The target is a PhnB-like domain-containing protein from Bacteroidota; the sequence used here may be just one domain of it.

Target sequence: MKLNPYLNFDGNCEEAINFYADVLAGEIKMLMRFDQMPPDTCKIDDSLKDKVMHATLEFGDGNTMLFSDSGASGFVQGTNAHMSLNIPEEEEAEKVFMSLLEGGTETMPFGPVFWGGKFGMLTDKFGIQWMVSSVH

The site combines a greasy sheet surface with a polar rim. On the target's strands, Met30, Met32 and Met53 offer flexible, nonpolar side chains, while the backbone from Ile28 to Leu31 offers hydrogen-bonding groups. Phe34 and Gln36 sit on a helix beside a loop running from Met37 to Lys43. Charged residues, among them Lys2, Lys29 and Glu58, lie around the edges.

The binder is a minibinder of 86 residues with three helices.

Starting binder: HRPRLTAAQRRRVREFGRRGARLLKRAKREAGEDDDDDDDGHFDLEPLKQVLVMLDEALEENGLADLPQQDIIRAFWDGFAEVKNQ

Its second helix places Leu45, Leu48 and Leu52 over the nonpolar surface. Its third adds Ile73, Trp77 and Phe80, with Gln69 reaching the target's backbone and Lys84 reaching the loop. Every structure and every outcome below is a computer prediction, not a laboratory measurement.

Each mutant is built on the reference, the best design so far, and replaces it only if it scores above it. Try guessing each outcome once the changes are named.

## Mutant 1: positions 49, 59 and 60

This mutant has arginine in place of Lys49, methionine in place of Leu59 and aspartate in place of Glu60, all on the binder's second helix. Predicted binding is reduced, so the reference stays. Lys49 lies against target Tyr6 and hydrogen-bonds to Asn8; Arg49 instead reaches the backbone of Met53 and Asp69. Met59 gains contact with Met30, and Asp60 keeps the salt bridge to Lys2 but sits near Glu58. Like charges repel, which may contribute, though the three changes cannot be separated.

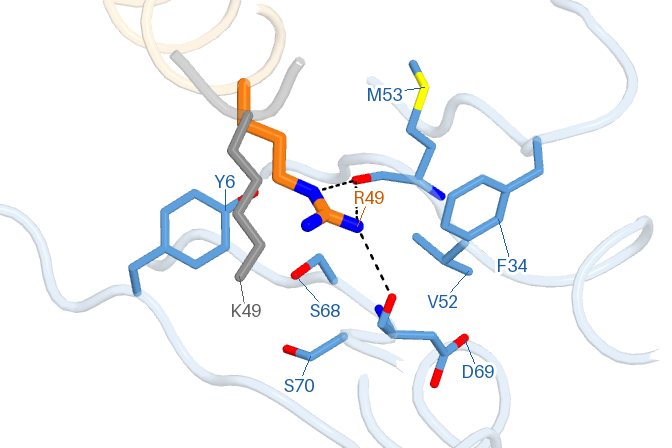
Arginine (orange) in place of Lys49 (gray), with target residues in blue, including Tyr6, Met53 and Asp69. Here and below, any dashes link polar atoms that lie close in one sampled model; the text counts only contacts that most of the models share.

## Mutant 2: positions 37 and 81

Here lysine takes the place of both Asp37, in the loop after the first helix, and Ala81, on the third helix. Predicted binding is unchanged, and the reference is kept. Asp37 has only marginal contact with target Lys43, and Lys37 has none that lasts. Lys81 rests on Pro38, where alanine hardly reaches. Elsewhere, Gln69 loses hydrogen bonds to the backbone of Ile28 and Lys29, so the small gains and losses may offset each other.

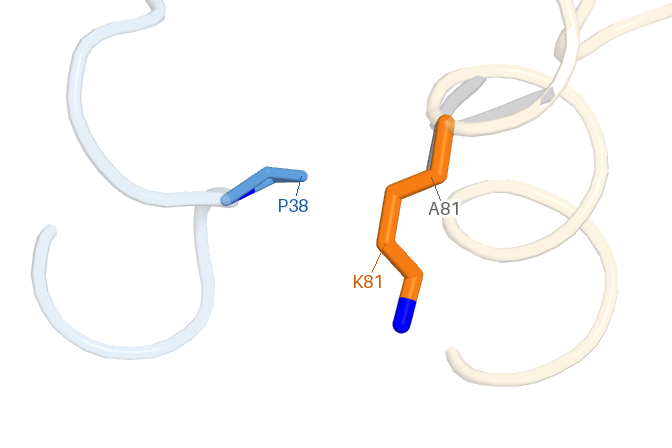
Lysine in place of Ala81, near target Pro38.

## Mutant 3: positions 60, 65 and 77

The changes are arginine in place of Glu60, methionine in place of Ala65 and glutamine in place of Trp77. The mutant scores below the reference, a predicted loss. Arg60 gives up the salt bridge to Lys2 for one with Glu58, and Met65, in the loop before the third helix, now touches Lys29. Trp77 covers Met32, Met37, Pro38 and Met53; Gln77 keeps only a hydrogen bond to the backbone of Gln36. Lost nonpolar contact is a plausible cause, but the changes came together.

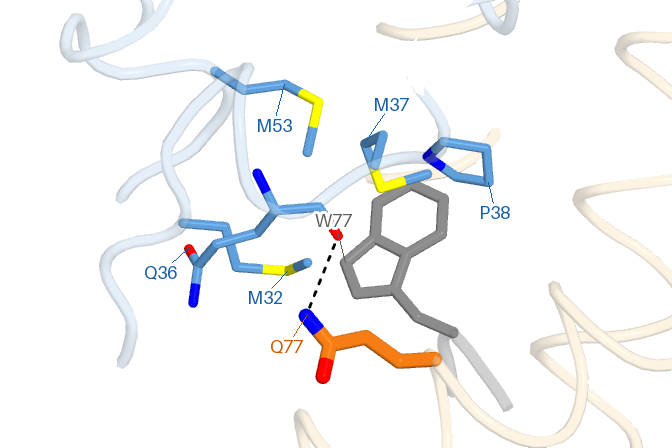
Glutamine in place of Trp77, with target Met32, Gln36, Met37, Pro38 and Met53.

## Mutant 4: positions 48, 76 and 84

Phenylalanine replaces Leu48, glutamate replaces Phe76 and leucine replaces Lys84. This combination is predicted to weaken binding, and the reference stands. In the reference, Leu48 sits on Met37 and Met53, Phe76 grazes Met32, and Lys84 hydrogen-bonds to the backbone of Pro39 while touching Thr41. The mutant's predicted placement is too uncertain to read its new contacts, so the loss has no clear structural explanation.

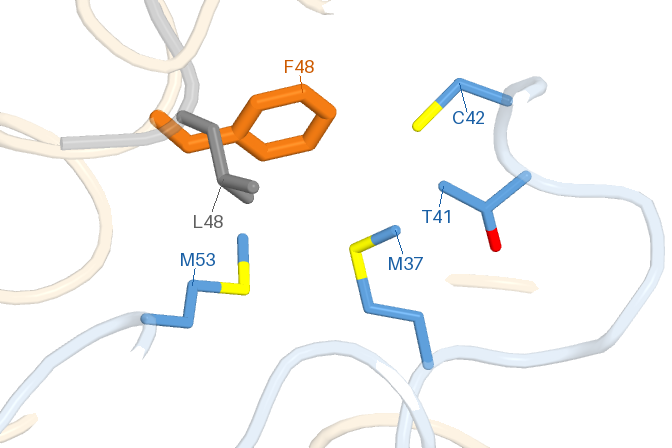
Phenylalanine in place of Leu48, near target Met37, Thr41, Cys42 and Met53.

## Mutant 5: positions 28 and 47

Glutamine stands in place of Lys28, on the first helix, and aspartate in place of Pro47, early in the second. Predicted binding is improved, and both changes carry forward into a new reference. The contacts do not explain why: Lys28 loses its hydrogen bond to the backbone of Thr41, and neither new side chain holds the target steadily. Binder His42 does settle against Asp40, Thr41 and Cys42, but which change matters remains open.

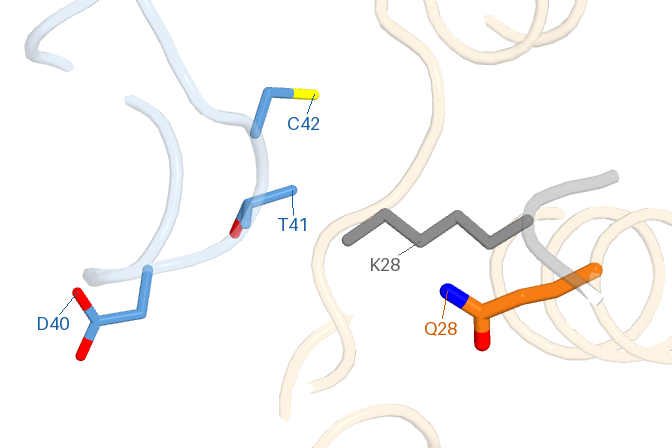
Glutamine in place of Lys28, near target Asp40, Thr41 and Cys42.

## Mutant 6: position 69

Asparagine replaces Gln69, at the start of the third helix. The change is predicted to be harmless, neither helping nor hurting, so the reference remains. Gln69 hydrogen-bonds to the backbone of Ile28, Lys29 and Leu31 and lies along Lys29 and Met30. The shorter Asn69 keeps only the contact with Met30. Those hydrogen bonds therefore seem to count for little in the prediction, perhaps because Ile73 picks up contact with Gln36.

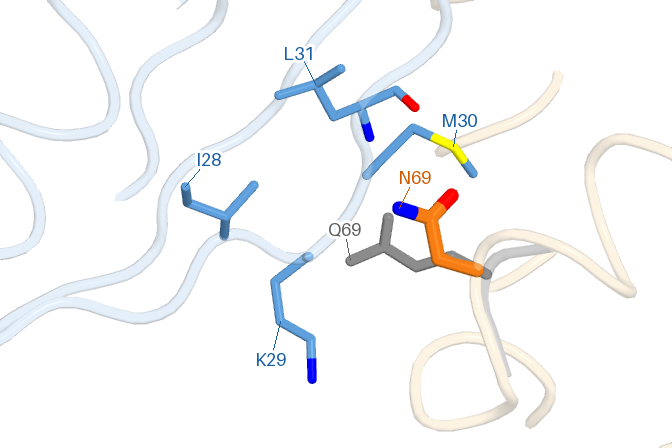
Asparagine in place of Gln69, with target Ile28, Lys29, Met30 and Leu31.

## Mutant 7: position 77

This time arginine is in place of Trp77, with nothing else altered. It scores level with the reference, which does not move. Trp77 touches Met32, Gln36, Met37, Pro38 and Met53, whereas Arg77 keeps only Met37 and Pro38. Arginine is long enough to retain part of the nonpolar contact, which may soften the loss. Nearby, Lys49 regains Tyr6 and Asn8 but lets go of Ser68.

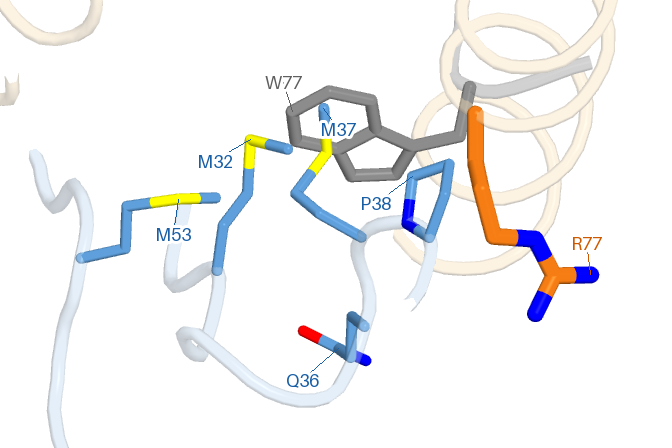
Arginine in place of Trp77, with target Met32, Gln36, Met37, Pro38 and Met53.

## Mutant 8: position 45

Tyrosine goes in place of Leu45, at the start of the second helix. Predicted binding is unchanged, and leucine stays in the reference. Leu45 rests on Phe34 and Cys42. Tyr45 keeps both, adds Met53 and Ser70, and hydrogen-bonds to the backbone of Met53. The larger ring brings more contact, yet Lys49 loses its hydrogen bonds to Ser68 and the backbone of Asp69, which may cancel the benefit.

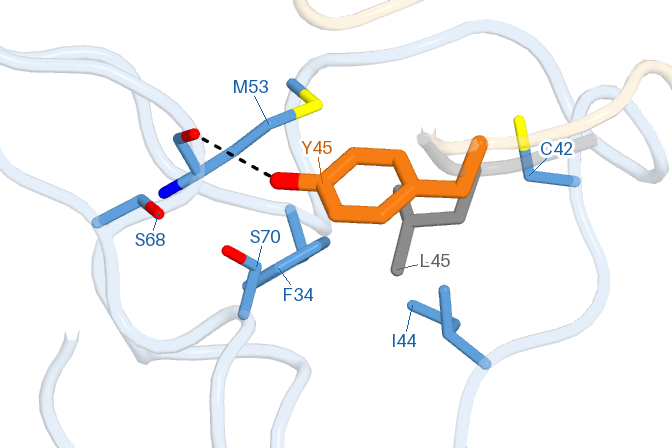
Tyrosine in place of Leu45, near target Phe34, Cys42, Met53 and Ser70.

## Mutant 9: positions 49, 70 and 80

Serine replaces Lys49, glutamate replaces Gln70 and threonine replaces Phe80. The result is a predicted loss, and none of the three is kept. Lys49 hydrogen-bonds to Ser68 and the backbone of Asp69, but the short Ser49 only grazes Tyr6 and Ser70. Gln70 gives up its hydrogen bond to Gln36, and Phe80 its contact with Pro38 and Thr41. Each change removes contact, so the loss is unsurprising, though it cannot be divided among them.

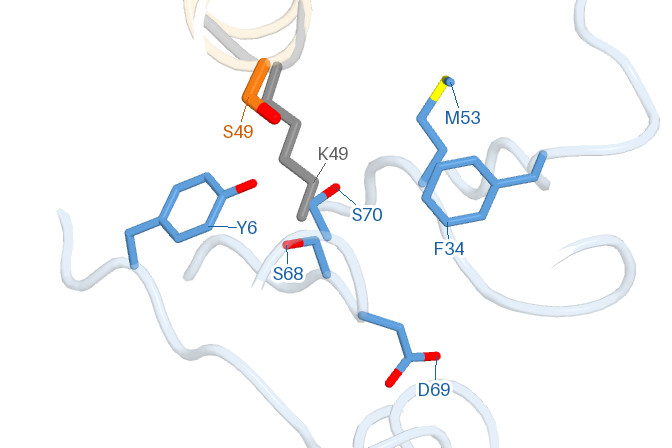
Serine in place of Lys49, near target Tyr6, Ser68, Asp69 and Ser70.

## Mutant 10: position 81

Leucine is in place of Ala81, on the third helix. The mutant scores about the same as the reference, so alanine remains. Both side chains lie against Pro38. The bulkier leucine may simply take over space from its neighbor, since Phe80 loses its own contact with Pro38. Lys84 also shifts its hydrogen bond from the backbone of Pro39 to that of Asp40.

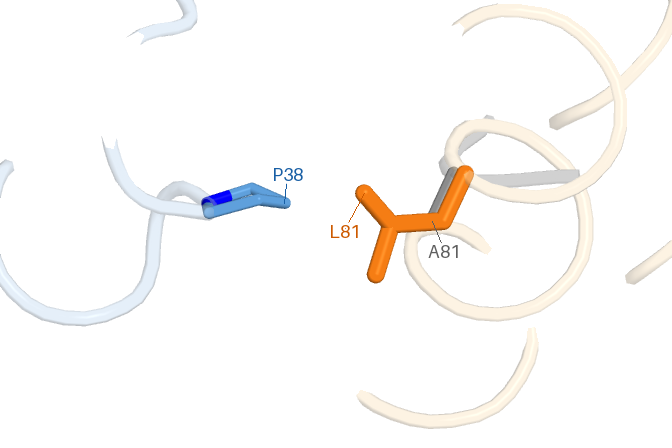
Leucine in place of Ala81, beside target Pro38.

## Mutant 11: positions 69, 77 and 84

Phenylalanine replaces both Gln69 and Trp77, and leucine replaces Lys84. Together they leave predicted binding unchanged, and the reference is retained. Phe69 trades backbone hydrogen bonds for contact with Lys29, Met30 and Leu31. Phe77 touches the same five residues as Trp77, as one aromatic ring standing in for another might. Leu84 loses the hydrogen bond to the backbone of Pro39 and moves from Thr41 to Pro38.

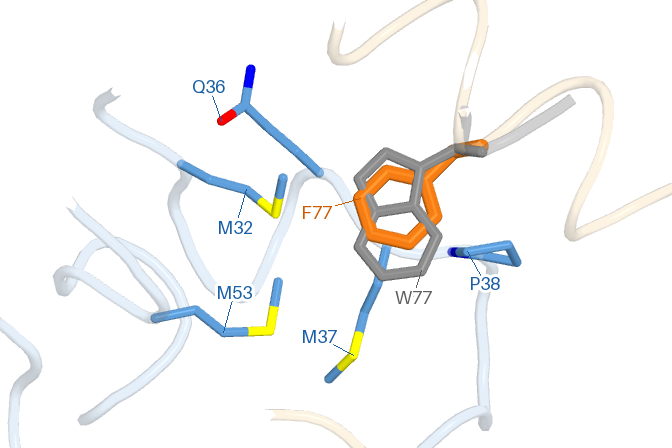
Phenylalanine in place of Trp77, with target Met32, Gln36, Met37, Pro38 and Met53.

## Mutant 12: position 69

Aspartate now takes the place of Gln69, as a single change. It is predicted to strengthen binding, and Asp69 joins the reference. The side chain keeps contact with Met30 and a hydrogen bond to the backbone of Leu31, but drops those to Ile28 and Lys29. Asparagine, of nearly the same size, made no difference here, so the negative charge may be what helps, in a region that includes the target's Lys29. Next door, Gln70 also gains a hydrogen bond to the backbone of Leu31.

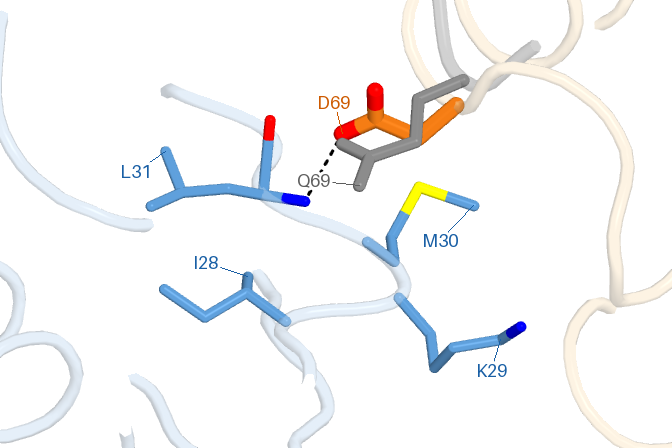
Aspartate in place of Gln69, with target Ile28, Lys29, Met30 and Leu31.

## Mutant 13: positions 45, 73 and 80

The changes are tyrosine in place of Leu45, lysine in place of Ile73 and alanine in place of Phe80. Predicted binding is greatly reduced, and the reference holds. Tyr45 still covers Phe34 and Cys42. Lys73 stays on Met30 and Met32 and hydrogen-bonds to the backbone of Leu31, but loses Gln36; Ala80 no longer reaches Thr41. Tyrosine at 45 was harmless alone on an earlier reference, so suspicion falls on the other two: a charge amid methionines, or a lost aromatic ring.

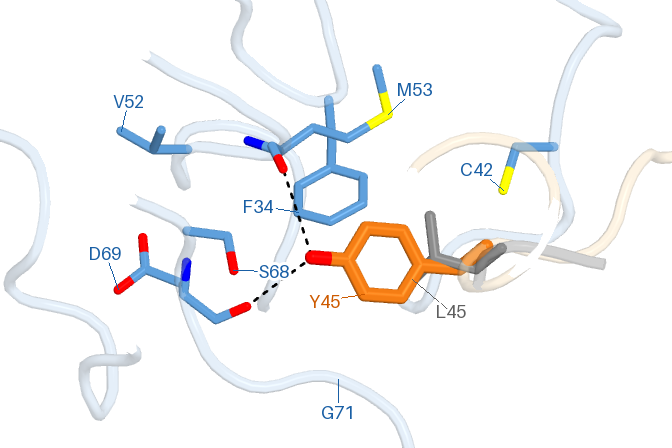
Tyrosine in place of Leu45, near target Phe34, Cys42 and Met53.

## Mutant 14: positions 48 and 70

Methionine replaces Leu48 and asparagine replaces Gln70. The pair is predicted to be harmful, and neither is carried forward. Met48 keeps Cys42 and gains Met37 but leaves Met53. Asn70 barely reaches Gln36 and loses both of Gln70's hydrogen bonds, to Gln36 and to the backbone of Leu31. Asparagine's shorter side chain may be the weak point, though the pair does not prove it.

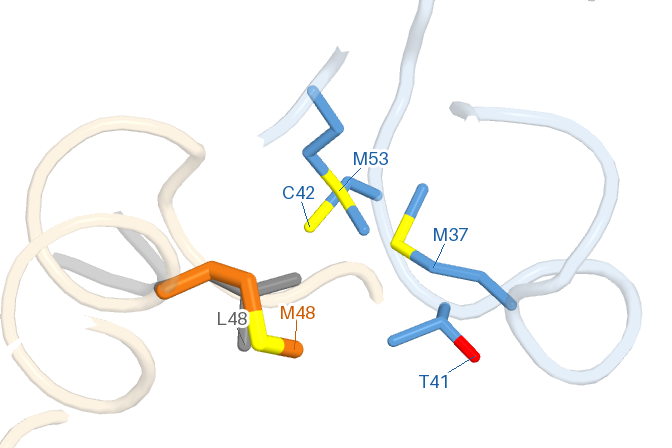
Methionine in place of Leu48, near target Met37, Thr41, Cys42 and Met53.

## Mutant 15: position 70

Glutamate stands alone in place of Gln70. It scores below the reference, a predicted loss, so glutamine stays. Gln70 hydrogen-bonds to Gln36 and to the backbone of Leu31, while Glu70 holds neither. The two side chains are close in size, so the likely problem is swapping a neutral amide for a negative charge. Leu48 also loses contact with Met53.

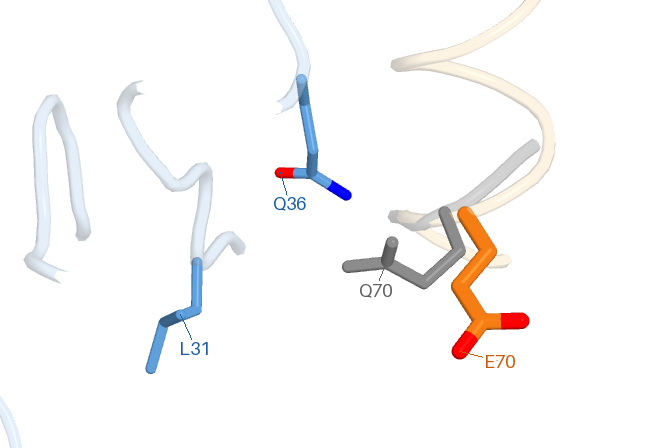
Glutamate in place of Gln70, with target Leu31 and Gln36.

## Mutant 16: position 72

Tryptophan is in place of Ile72, on the third helix. Predicted binding falls sharply, and isoleucine remains. Ile72 only brushes Met30, whereas Trp72 lies on both Met30 and Met32. That extra contact comes at a cost: Asp69 loses Met30 and its hydrogen bond to the backbone of Leu31, and Leu45 loses Cys42. The bulky ring probably disturbs its neighbors more than it helps.

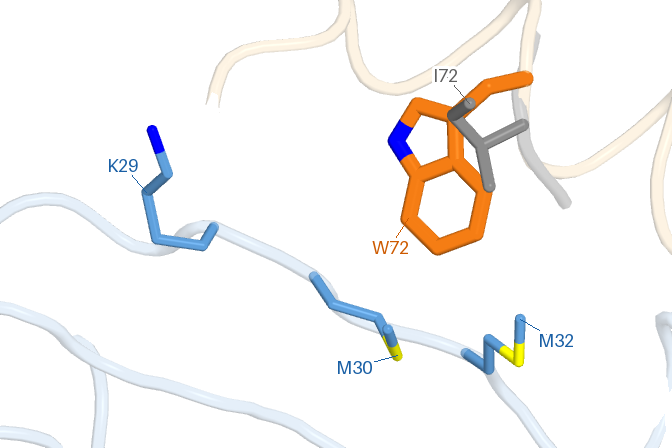
Tryptophan in place of Ile72, near target Lys29, Met30 and Met32.

## Mutant 17: positions 40, 42 and 68

Alanine replaces Asp40 and valine replaces His42, both in the loop before the second helix, while serine replaces Pro68, just before the third. This set scores above the reference, a predicted gain, and all three changes are adopted. Val42 keeps only Cys42 of His42's four contacts, and neither Ala40 nor Ser68 touches the target steadily. The visible gain lies elsewhere: binder Arg2 now touches Lys29 and hydrogen-bonds to the backbone of Ile28 and Lys29. How the changes bring this about is unclear.

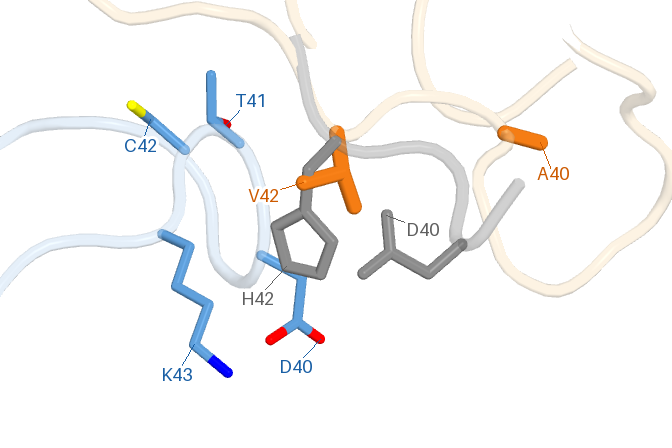
Valine in place of His42 and alanine in place of Asp40, near target Asp40, Thr41, Cys42 and Lys43.

## Mutant 18: position 45

Glutamine goes in place of Leu45. Predicted binding is unchanged, and the reference keeps leucine. Gln45 still rests on Phe34 and Cys42, adds Met53 and hydrogen-bonds to the backbone of Asp69. Against that, Leu48 and Trp77 both lose contact with Met53, so the new polar contact may only balance lost nonpolar ones.

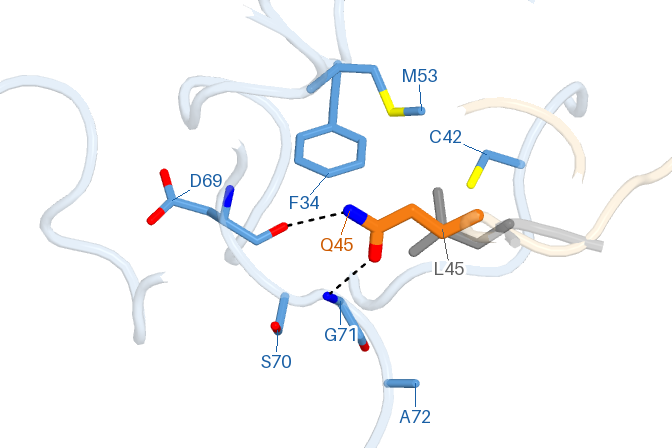
Glutamine in place of Leu45, near target Phe34, Cys42, Met53 and Asp69.

## The best design

The best design overall is mutant 17, which carries Gln28, Ala40, Val42, Asp47, Ser68 and Asp69. Its predicted gain over the starting binder is large.

Final binder: HRPRLTAAQRRRVREFGRRGARLLKRAQREAGEDDDDDDAGVFDLEDLKQVLVMLDEALEENGLADLSDQDIIRAFWDGFAEVKNQ

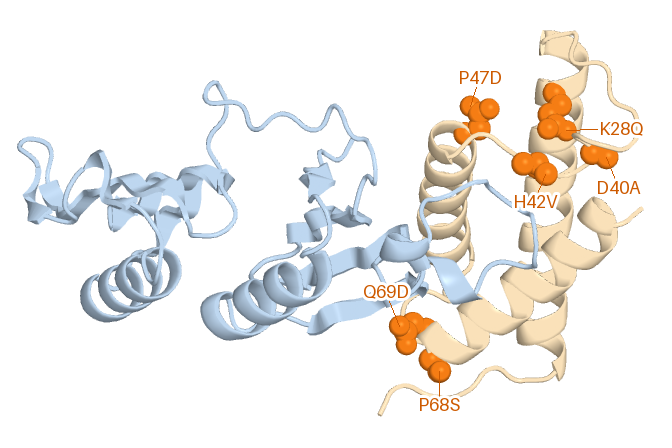
The final complex, with the target in pale blue, the binder in pale orange and the side chains that differ from the start as orange spheres.

## What this target wants from a binder

The predictions favor a nonpolar center with selective polar contacts around it. On the binder, Leu48, Leu52, Ile73 and Trp77 cover the target's Met30, Met32 and Met53, while Phe80 meets Thr41. Replacements at 48, 73 and 80 appear only in combinations that lose ground, so keeping these residues is sensible but not proven necessary. Position 77 is more forgiving: arginine alone is tolerated, and so is phenylalanine within a combination. Position 45 accepts leucine, tyrosine or glutamine, and position 81 takes leucine as readily as alanine.

Polar positions call for more precision. Position 69 favors a short, negatively charged side chain; asparagine there is merely neutral. One position along, the preference reverses: Gln70 should stay neutral and long enough to reach Gln36 and the backbone of Leu31, since glutamate alone is predicted to be harmful. Lys49 is best left in place, although its replacements were never tested singly.

Avoid great bulk at position 72, where tryptophan gains contact with the methionines yet costs far more in the prediction. More contact is not automatically better. Finally, the changes at 28 and 47, and those at 40, 42 and 68, are favored as groups. Few of them touch the target, so their individual roles remain open.